The binder covers an exposed stretch of β-sheet on pig salivary lipocalin, along with the loops beside it. This surface offers a strand edge available for hydrogen bonding, several aromatic and aliphatic side chains, and a rim of charged residues. The binder, an 87-residue miniprotein, lays its first strand along that edge and its second helix across the sheet. All structures and binding effects described here are computed, and none is measured.

Target sequence: MKLLLLLCLGLTLASSHKEAGQDVVTSNFDASKIAGEWYSILLASDAKENIEENGSMRVFVEHIRVLDNSSLAFKFQRKVNGECTDFYAVCDKVGDGVYTVAYYGENKFRLLEVNYSDYVILHLVNVNGDKTFQLMEFYGRKPDVEPKLKDKFVEICQQYGIIKENIIDLTKIDRCFQLRGSGGVQESSAE

Starting binder: MDLRDEDGRAARVGLIQLSRRDDPDGPFIQVFLVERPGGSRVVVDGREYDPDDVPRYAFFRRLSPADRRRLLRQLRALREILREERR

The predicted pose of the binder on its target:
């Protein structure tokens, strides 16, 4: 039912516009304001194997950069054979707050909620042949966030059919912090 | 692939992944842009290639037109990003 699935995805995107959070995802989006340092805080999927240890989606975002052609460049860390490694990927813009990237399949993601100075929640759909799964990510400007925001993320995940057991609090694991630079915040001690 | 330079810095990796066109359920074609002090290499299936010659290689010519365009666009962007990040 590939045609029906595409129609449902299109209708879902249009319907979700009304329920946007504090910052509107589908209008007045300013990509330049999501640039800079981020931390991966929470990660969730309806296909848990992709976010578990050694999963392809178990990544730790460090920095987002907006390129001249409106693409986003992500710098992130990932463990490869137990070793933290820096990775870079470029995501192409296909709408306001909507991007695509080829990464273990074809991915389309949308920024569901944006608070430019505090957090981002994004929803991603991966298609790999006949298989598909959802991914939900929470990024913070700081390495952790208050429990109320974590509860909000859980509620949003459940609205998308992702059960609480498939949500990982990344603040409880090694996020490869030793590889991060100052993260866009200049350390004043060396000046 | 632990690629540290003489200053103890690990290699930095740009990641581009493409779907395998002849086996949609098979493994992805992983393309790595690996930066070392002596220059950059493109690595596909464990083989190293010159980033300036990518359109000449068989693996590239076997890609769909859309994947060729995506690879070249992303390779250019990643090369620039890695160059600037060295600073």

At the outset, the binder's V13 and L15 pair through their backbones with the target strand carrying D86 and Y88, while the helix rests against the target's Y88 and V90. Each trial alters the incumbent, the best design so far, and is compared with it.

Trial 1 changes Q to H at position 74, in the binder's second helix. The predicted binding verdict: improved. The glutamine lies against the target's V90 and hydrogen bonds to its backbone. Histidine stays against V90 but bonds to the target's D92 instead. A ring that can both cover a greasy side chain and donate a hydrogen bond to a carboxylate seems well suited to this spot. H74 is carried forward.

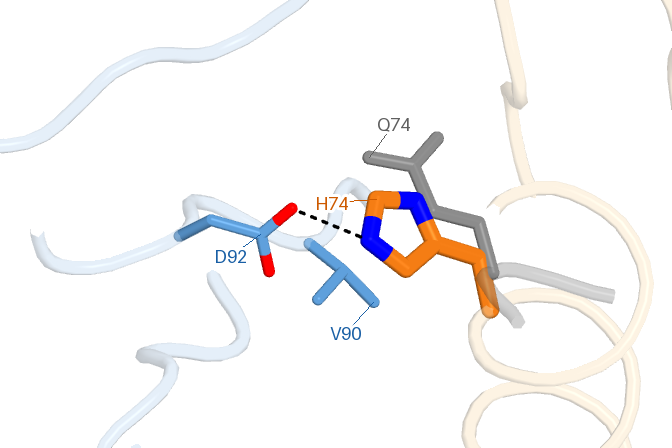
Q to H at position 74 beside the target's V90 and D92, with the old side chain in gray, the new one in orange and target residues in blue. The close-ups each come from a single predicted structure, whose polar contacts are dashed; the text counts only contacts that most of the models share.

Trial 2 changes I to V at position 81, further along that helix. With this replacement, the binder is expected to bind less tightly. Isoleucine touches both R65 and Y88 of the target, whereas valine, a carbon shorter, reaches only Y88. The binder's E84 moves against R65, and its Q17 loses touch with the target's A102. The smaller side chain probably leaves this patch underfilled, and I81 stays.

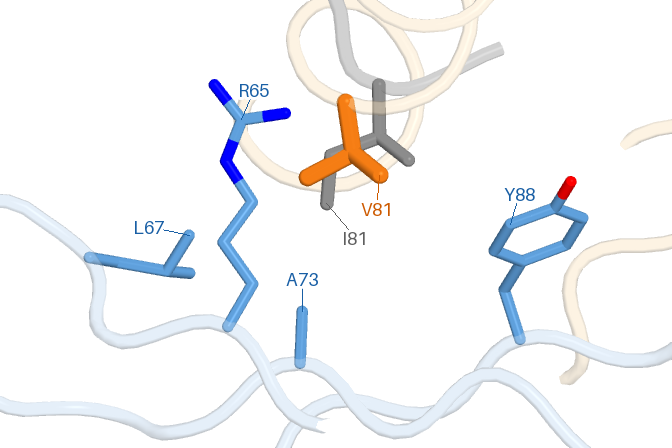
I to V at position 81, with the target's R65, L67, A73 and Y88.

Trial 3 changes L to K at position 78, on the same helical face. Its predicted annotation is strongly affinity-reducing. Leucine nestles against the target's Y88 and V90, but the lysine variant cannot be placed on the target with any confidence, so there are no new contacts to read. A likely cause is the cost of burying a charge between nonpolar surfaces. The incumbent keeps L78.

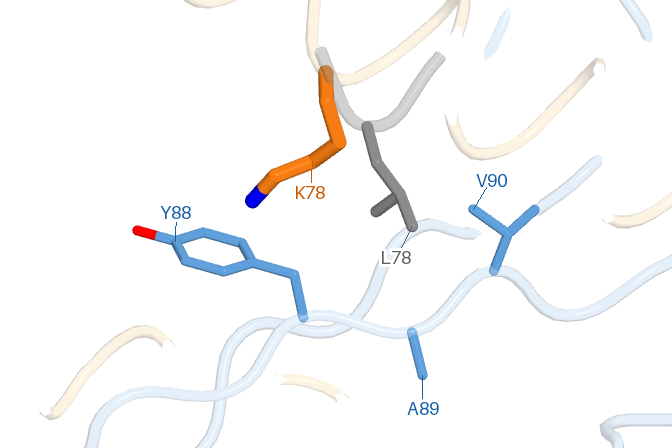
L to K at position 78, with the variant laid onto the earlier design's pose near the target's Y88, A89 and V90.

Trial 4 changes L to S at position 18, in the binder's first strand, and Q to N at position 30, in its second. The computed verdict on binding: improved. L18 only grazes the target's A102. Serine forms a backbone-to-backbone hydrogen bond with that residue, bonds to the backbone of the target's Y104, and fits against the stretch from A102 to Y104, largely taking over from the binder's Q17. N30 sits more firmly against Y104 than Q30 does, and the binder's F32 gains contact with the target's F87. Smaller side chains may let the binder approach this loop more closely, though neither can take the credit alone. Both are kept.

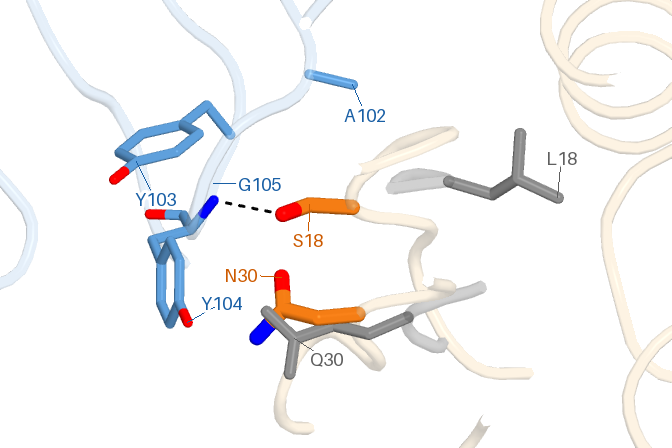
L to S at position 18 and Q to N at position 30, with the target's A102, Y103, Y104 and G105.

Trial 5 changes E to A at position 85, near the end of the second helix. With alanine there, the binder is expected to bind less tightly. In this incumbent, the glutamate forms salt bridges with the target's R65 and K75, and both touches and hydrogen bonds to its Y88. Alanine manages only a faint brush with Y88, and the binder's S18 and I81 also shed contacts. Losing that polar network plausibly explains the decline, and E85 remains.

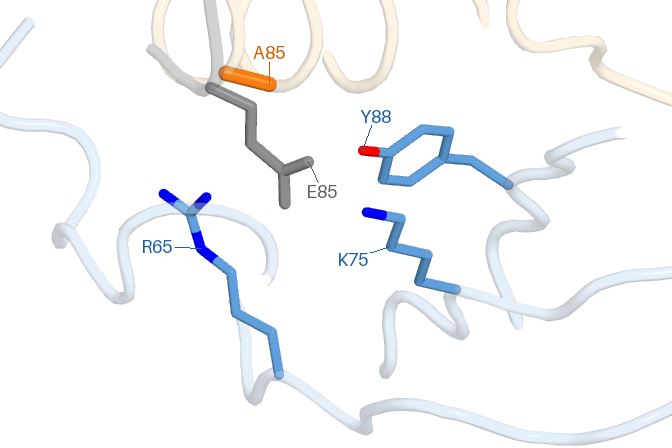
E to A at position 85, with the target's R65, K75 and Y88.

Trial 6 makes three replacements in the helix: H to Y at position 74, I to W at position 81 and E to D at position 85. The set is predicted to be strongly affinity-reducing. On the target, Y74 keeps V90 and D92 and adds L67 and S71, while W81 spreads onto H63, A73, F74 and K75. The shorter D85 still bonds to K75 and Y88 but gives up R65. Meanwhile the whole binder shifts, and its S18 loses the hydrogen bonds to the target loop. The bulky rings may gain local contact at the expense of the overall fit, although no single replacement can be blamed. None is kept.

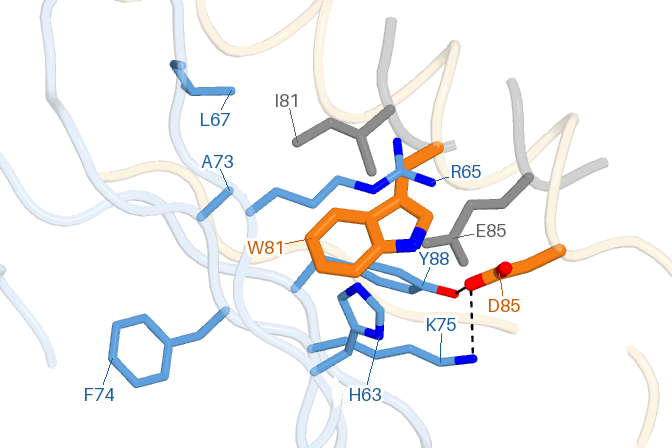
I to W at position 81 and E to D at position 85, with the target's H63, R65, L67, A73, F74, K75 and Y88.

Trial 7 changes A to Y at position 11, in the first strand. The predicted binding verdict: worsened. Alanine lightly touches the target's T85 and D86, and tyrosine finds no lasting partner. The binder's D2 also ends up near the target's E83, pairing like charges, and S18 loses its backbone bond to the target's A102. Any harm from the ring appears indirect. A11 stays.

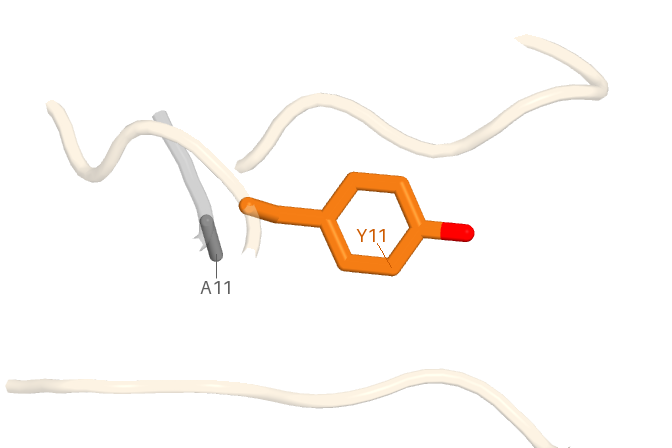
A to Y at position 11, with no target residue close enough to be drawn.

Trial 8 changes R to K at position 4, A to L at position 11 and R to A at position 70. With these, the binder is expected to bind less tightly. In the binder's opening loop, K4 preserves the salt bridge to the target's E83 but lacks arginine's additional close packing. L11 is as marginal a contact as alanine. In the helix, A70 forfeits the salt bridge to the target's E106, and the bond between the binder's S18 and the target's A102 slips again. The missing charge pair is a reasonable suspect, but its effect is not isolated. The incumbent stands.

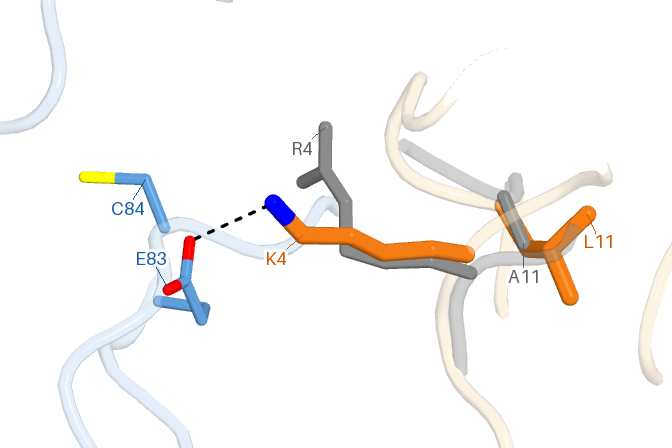
R to K at position 4 and A to L at position 11, with the target's E83 and C84.

Trial 9 changes L to A at position 15, in the first strand. Its computed annotation is affinity-neutral. Like leucine, alanine pairs with the backbone of the target's Y88 and touches Y103. The binder's S18 loses its hydrogen bonds to the loop, while its A10, R12 and Q17 pick up contacts. Strand pairing uses main-chain atoms, which may be why a much smaller side chain is tolerated. With no gain, L15 stays.

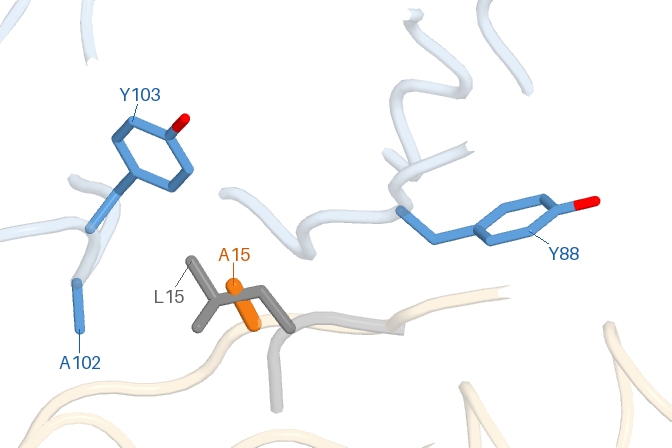
L to A at position 15, with the target's Y88, A102 and Y103.

Trial 10 changes L to V at position 3, L to F at position 15 and L to F at position 82. The modelled verdict on binding: improved. F15 preserves the strand pairing and extends from the target's Y103 to Y104 as well. In the helix, F82 meets the target's Y88 as leucine does, while in the opening loop V3 gives up contact with the target's F87. Elsewhere in the binder, R12 gains Y88, S18 lets go of Y103 and F32 leaves F87. Aromatic rings against a tyrosine-rich surface offer an appealing explanation, but the gain belongs to the group. All three enter the incumbent.

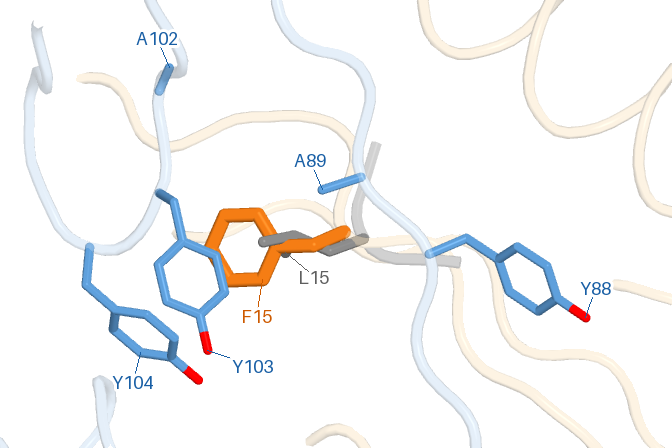
L to F at position 15, with the target's Y88, A89, A102, Y103 and Y104.

Trial 11 changes V to A at position 44, in the third strand. With this replacement, the binder is expected to bind less tightly. Neither side chain makes lasting contact with the target, and the only difference is a new touch between the binder's F15 and the target's A102. The contacts do not explain the result, though valine may help support the binder's own sheet. V44 is retained.

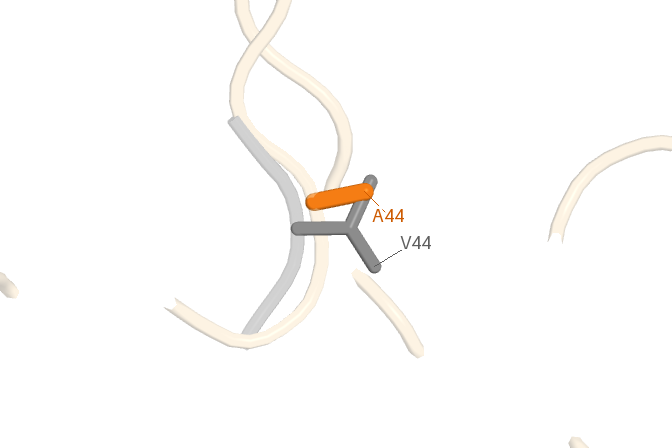
V to A at position 44, with no target residue near enough to appear.

Trial 12 changes Y to R at position 49, in the fourth strand, and E to T at position 85. The pair is predicted to be affinity-neutral. Position 49 stays clear of the target either way, and threonine loses glutamate's hydrogen bond and contact with the target's Y88. In this incumbent E85 already lacks the salt bridges it had in trial 5, so there may be less to lose. Neither replacement is adopted.

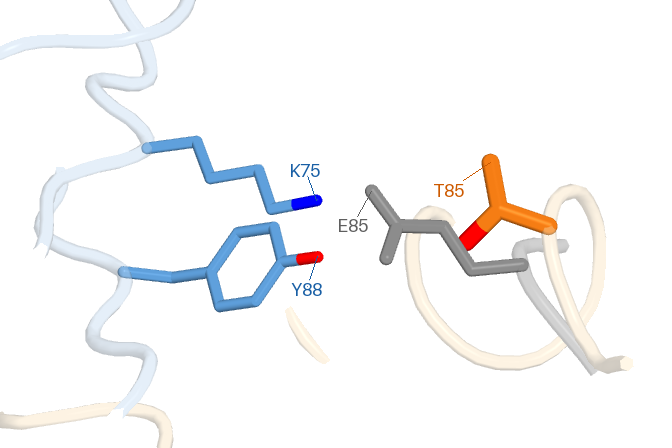
E to T at position 85, with the target's K75 and Y88.

Trial 13 changes V to I at position 3 and I to V at position 81. The predicted binding verdict: worsened. I3 reaches the target's V80 and T85, which V3 does not, and the binder's E85 regains a salt bridge with the target's R65. Position 81 touches the target's Y88 before and after. These contacts do not account for the decline, but trial 2 makes the shorter valine at 81 the likelier cause. The incumbent is unchanged.

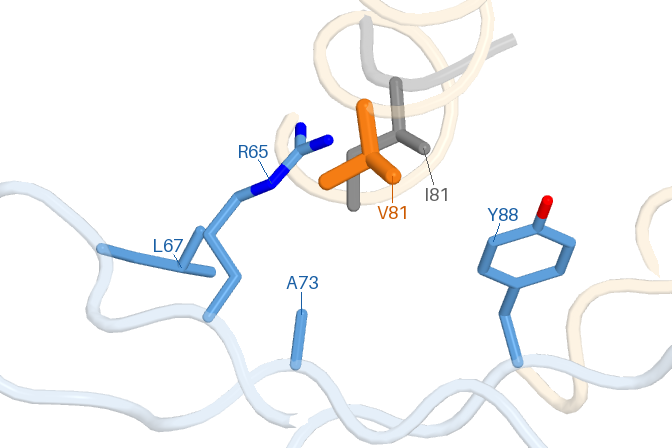
I to V at position 81, shown among the target's R65, L67, A73 and Y88.

Trial 14 changes E to T at position 85 on its own. With threonine, the binder is expected to bind about as tightly. The hydrogen bond to the target's Y88 disappears and only a glancing contact survives, suggesting that this bond adds little here. It also implies that R49 had little effect in trial 12. E85 stays.

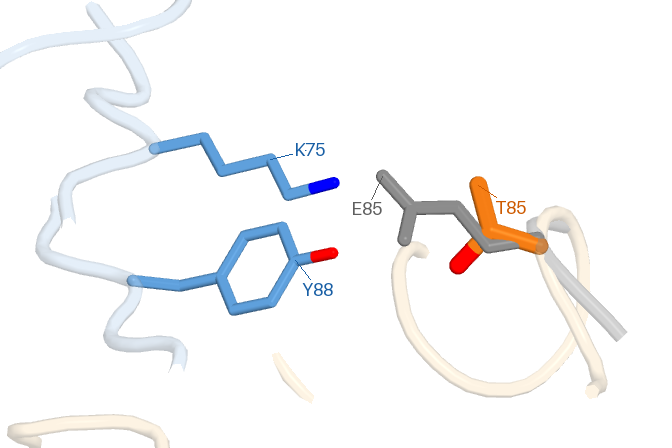
E to T at position 85, beside the target's K75 and Y88.

Trial 15 changes A to Y at position 10, just before the first strand, and L to V at position 78. The computed annotation is affinity-reducing. Y10 makes fuller contact with the target's T85 than alanine does, but V78 loses the target's Y88 and scarcely reaches V90. As with lysine in trial 3, disturbing this hydrophobic contact is the probable cost, though the tyrosine may contribute. Both are discarded.

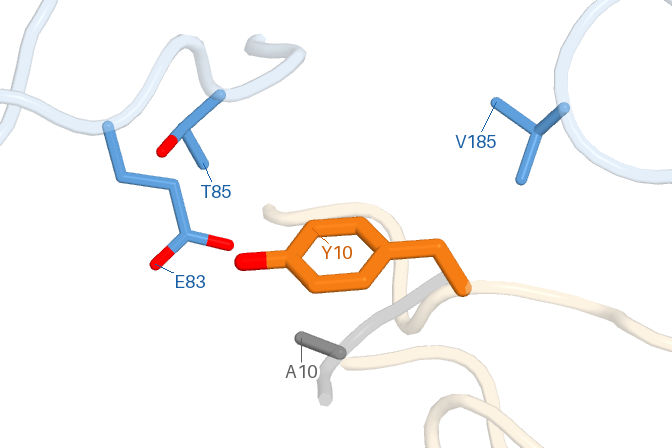
A to Y at position 10, with the old binder laid onto the new pose near the target's E83, T85 and V185.

The best design is the one from trial 10, carrying V3, F15, S18, N30, H74 and F82. It is predicted to bind far better than the starting design, and its interface is modelled with confidence.

Final binder: MDVRDEDGRAARVGFIQSSRRDDPDGPFINVFLVERPGGSRVVVDGREYDPDDVPRYAFFRRLSPADRRRLLRHLRALREIFREERR

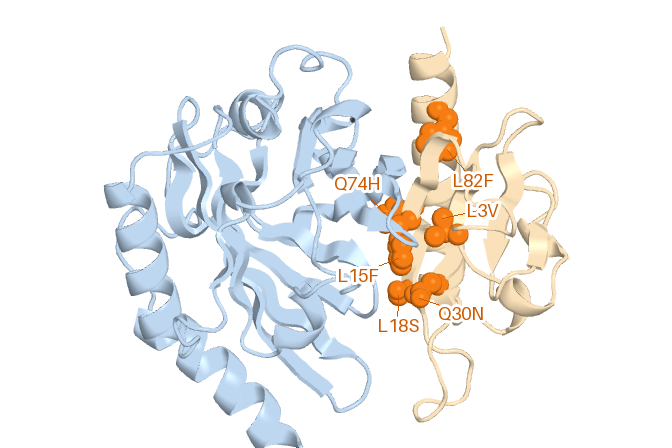
The final complex, with the target in pale blue, the binder in pale orange and side chains that differ from the start as orange spheres.

The predictions favor a binder that pairs with the target's D86 and Y88 through the backbone at positions 13 and 15, and covers Y88 and V90 with a hydrophobic helical face. On that face they favor leucine at 78, isoleucine at 81 and histidine at 74, which also reaches the target's D92. Phenylalanines at 15 and 82 fit the target's tyrosines, and small polar residues at 18 and 30 fit the loop around its Y104, though each was favored only as part of a group.

Around the rim, the favored design matches the binder's R70, R73 and E84 with the target's E106, D92 and R65. Glutamate at 85 seems to matter most when it reaches the target's R65 and K75, and threonine is tolerated when it does not. The predictions discourage a charge at 78, valine at 81, tyrosine at 11, alanine at 44, and the combination of bulky rings at 74 and 81 with aspartate at 85.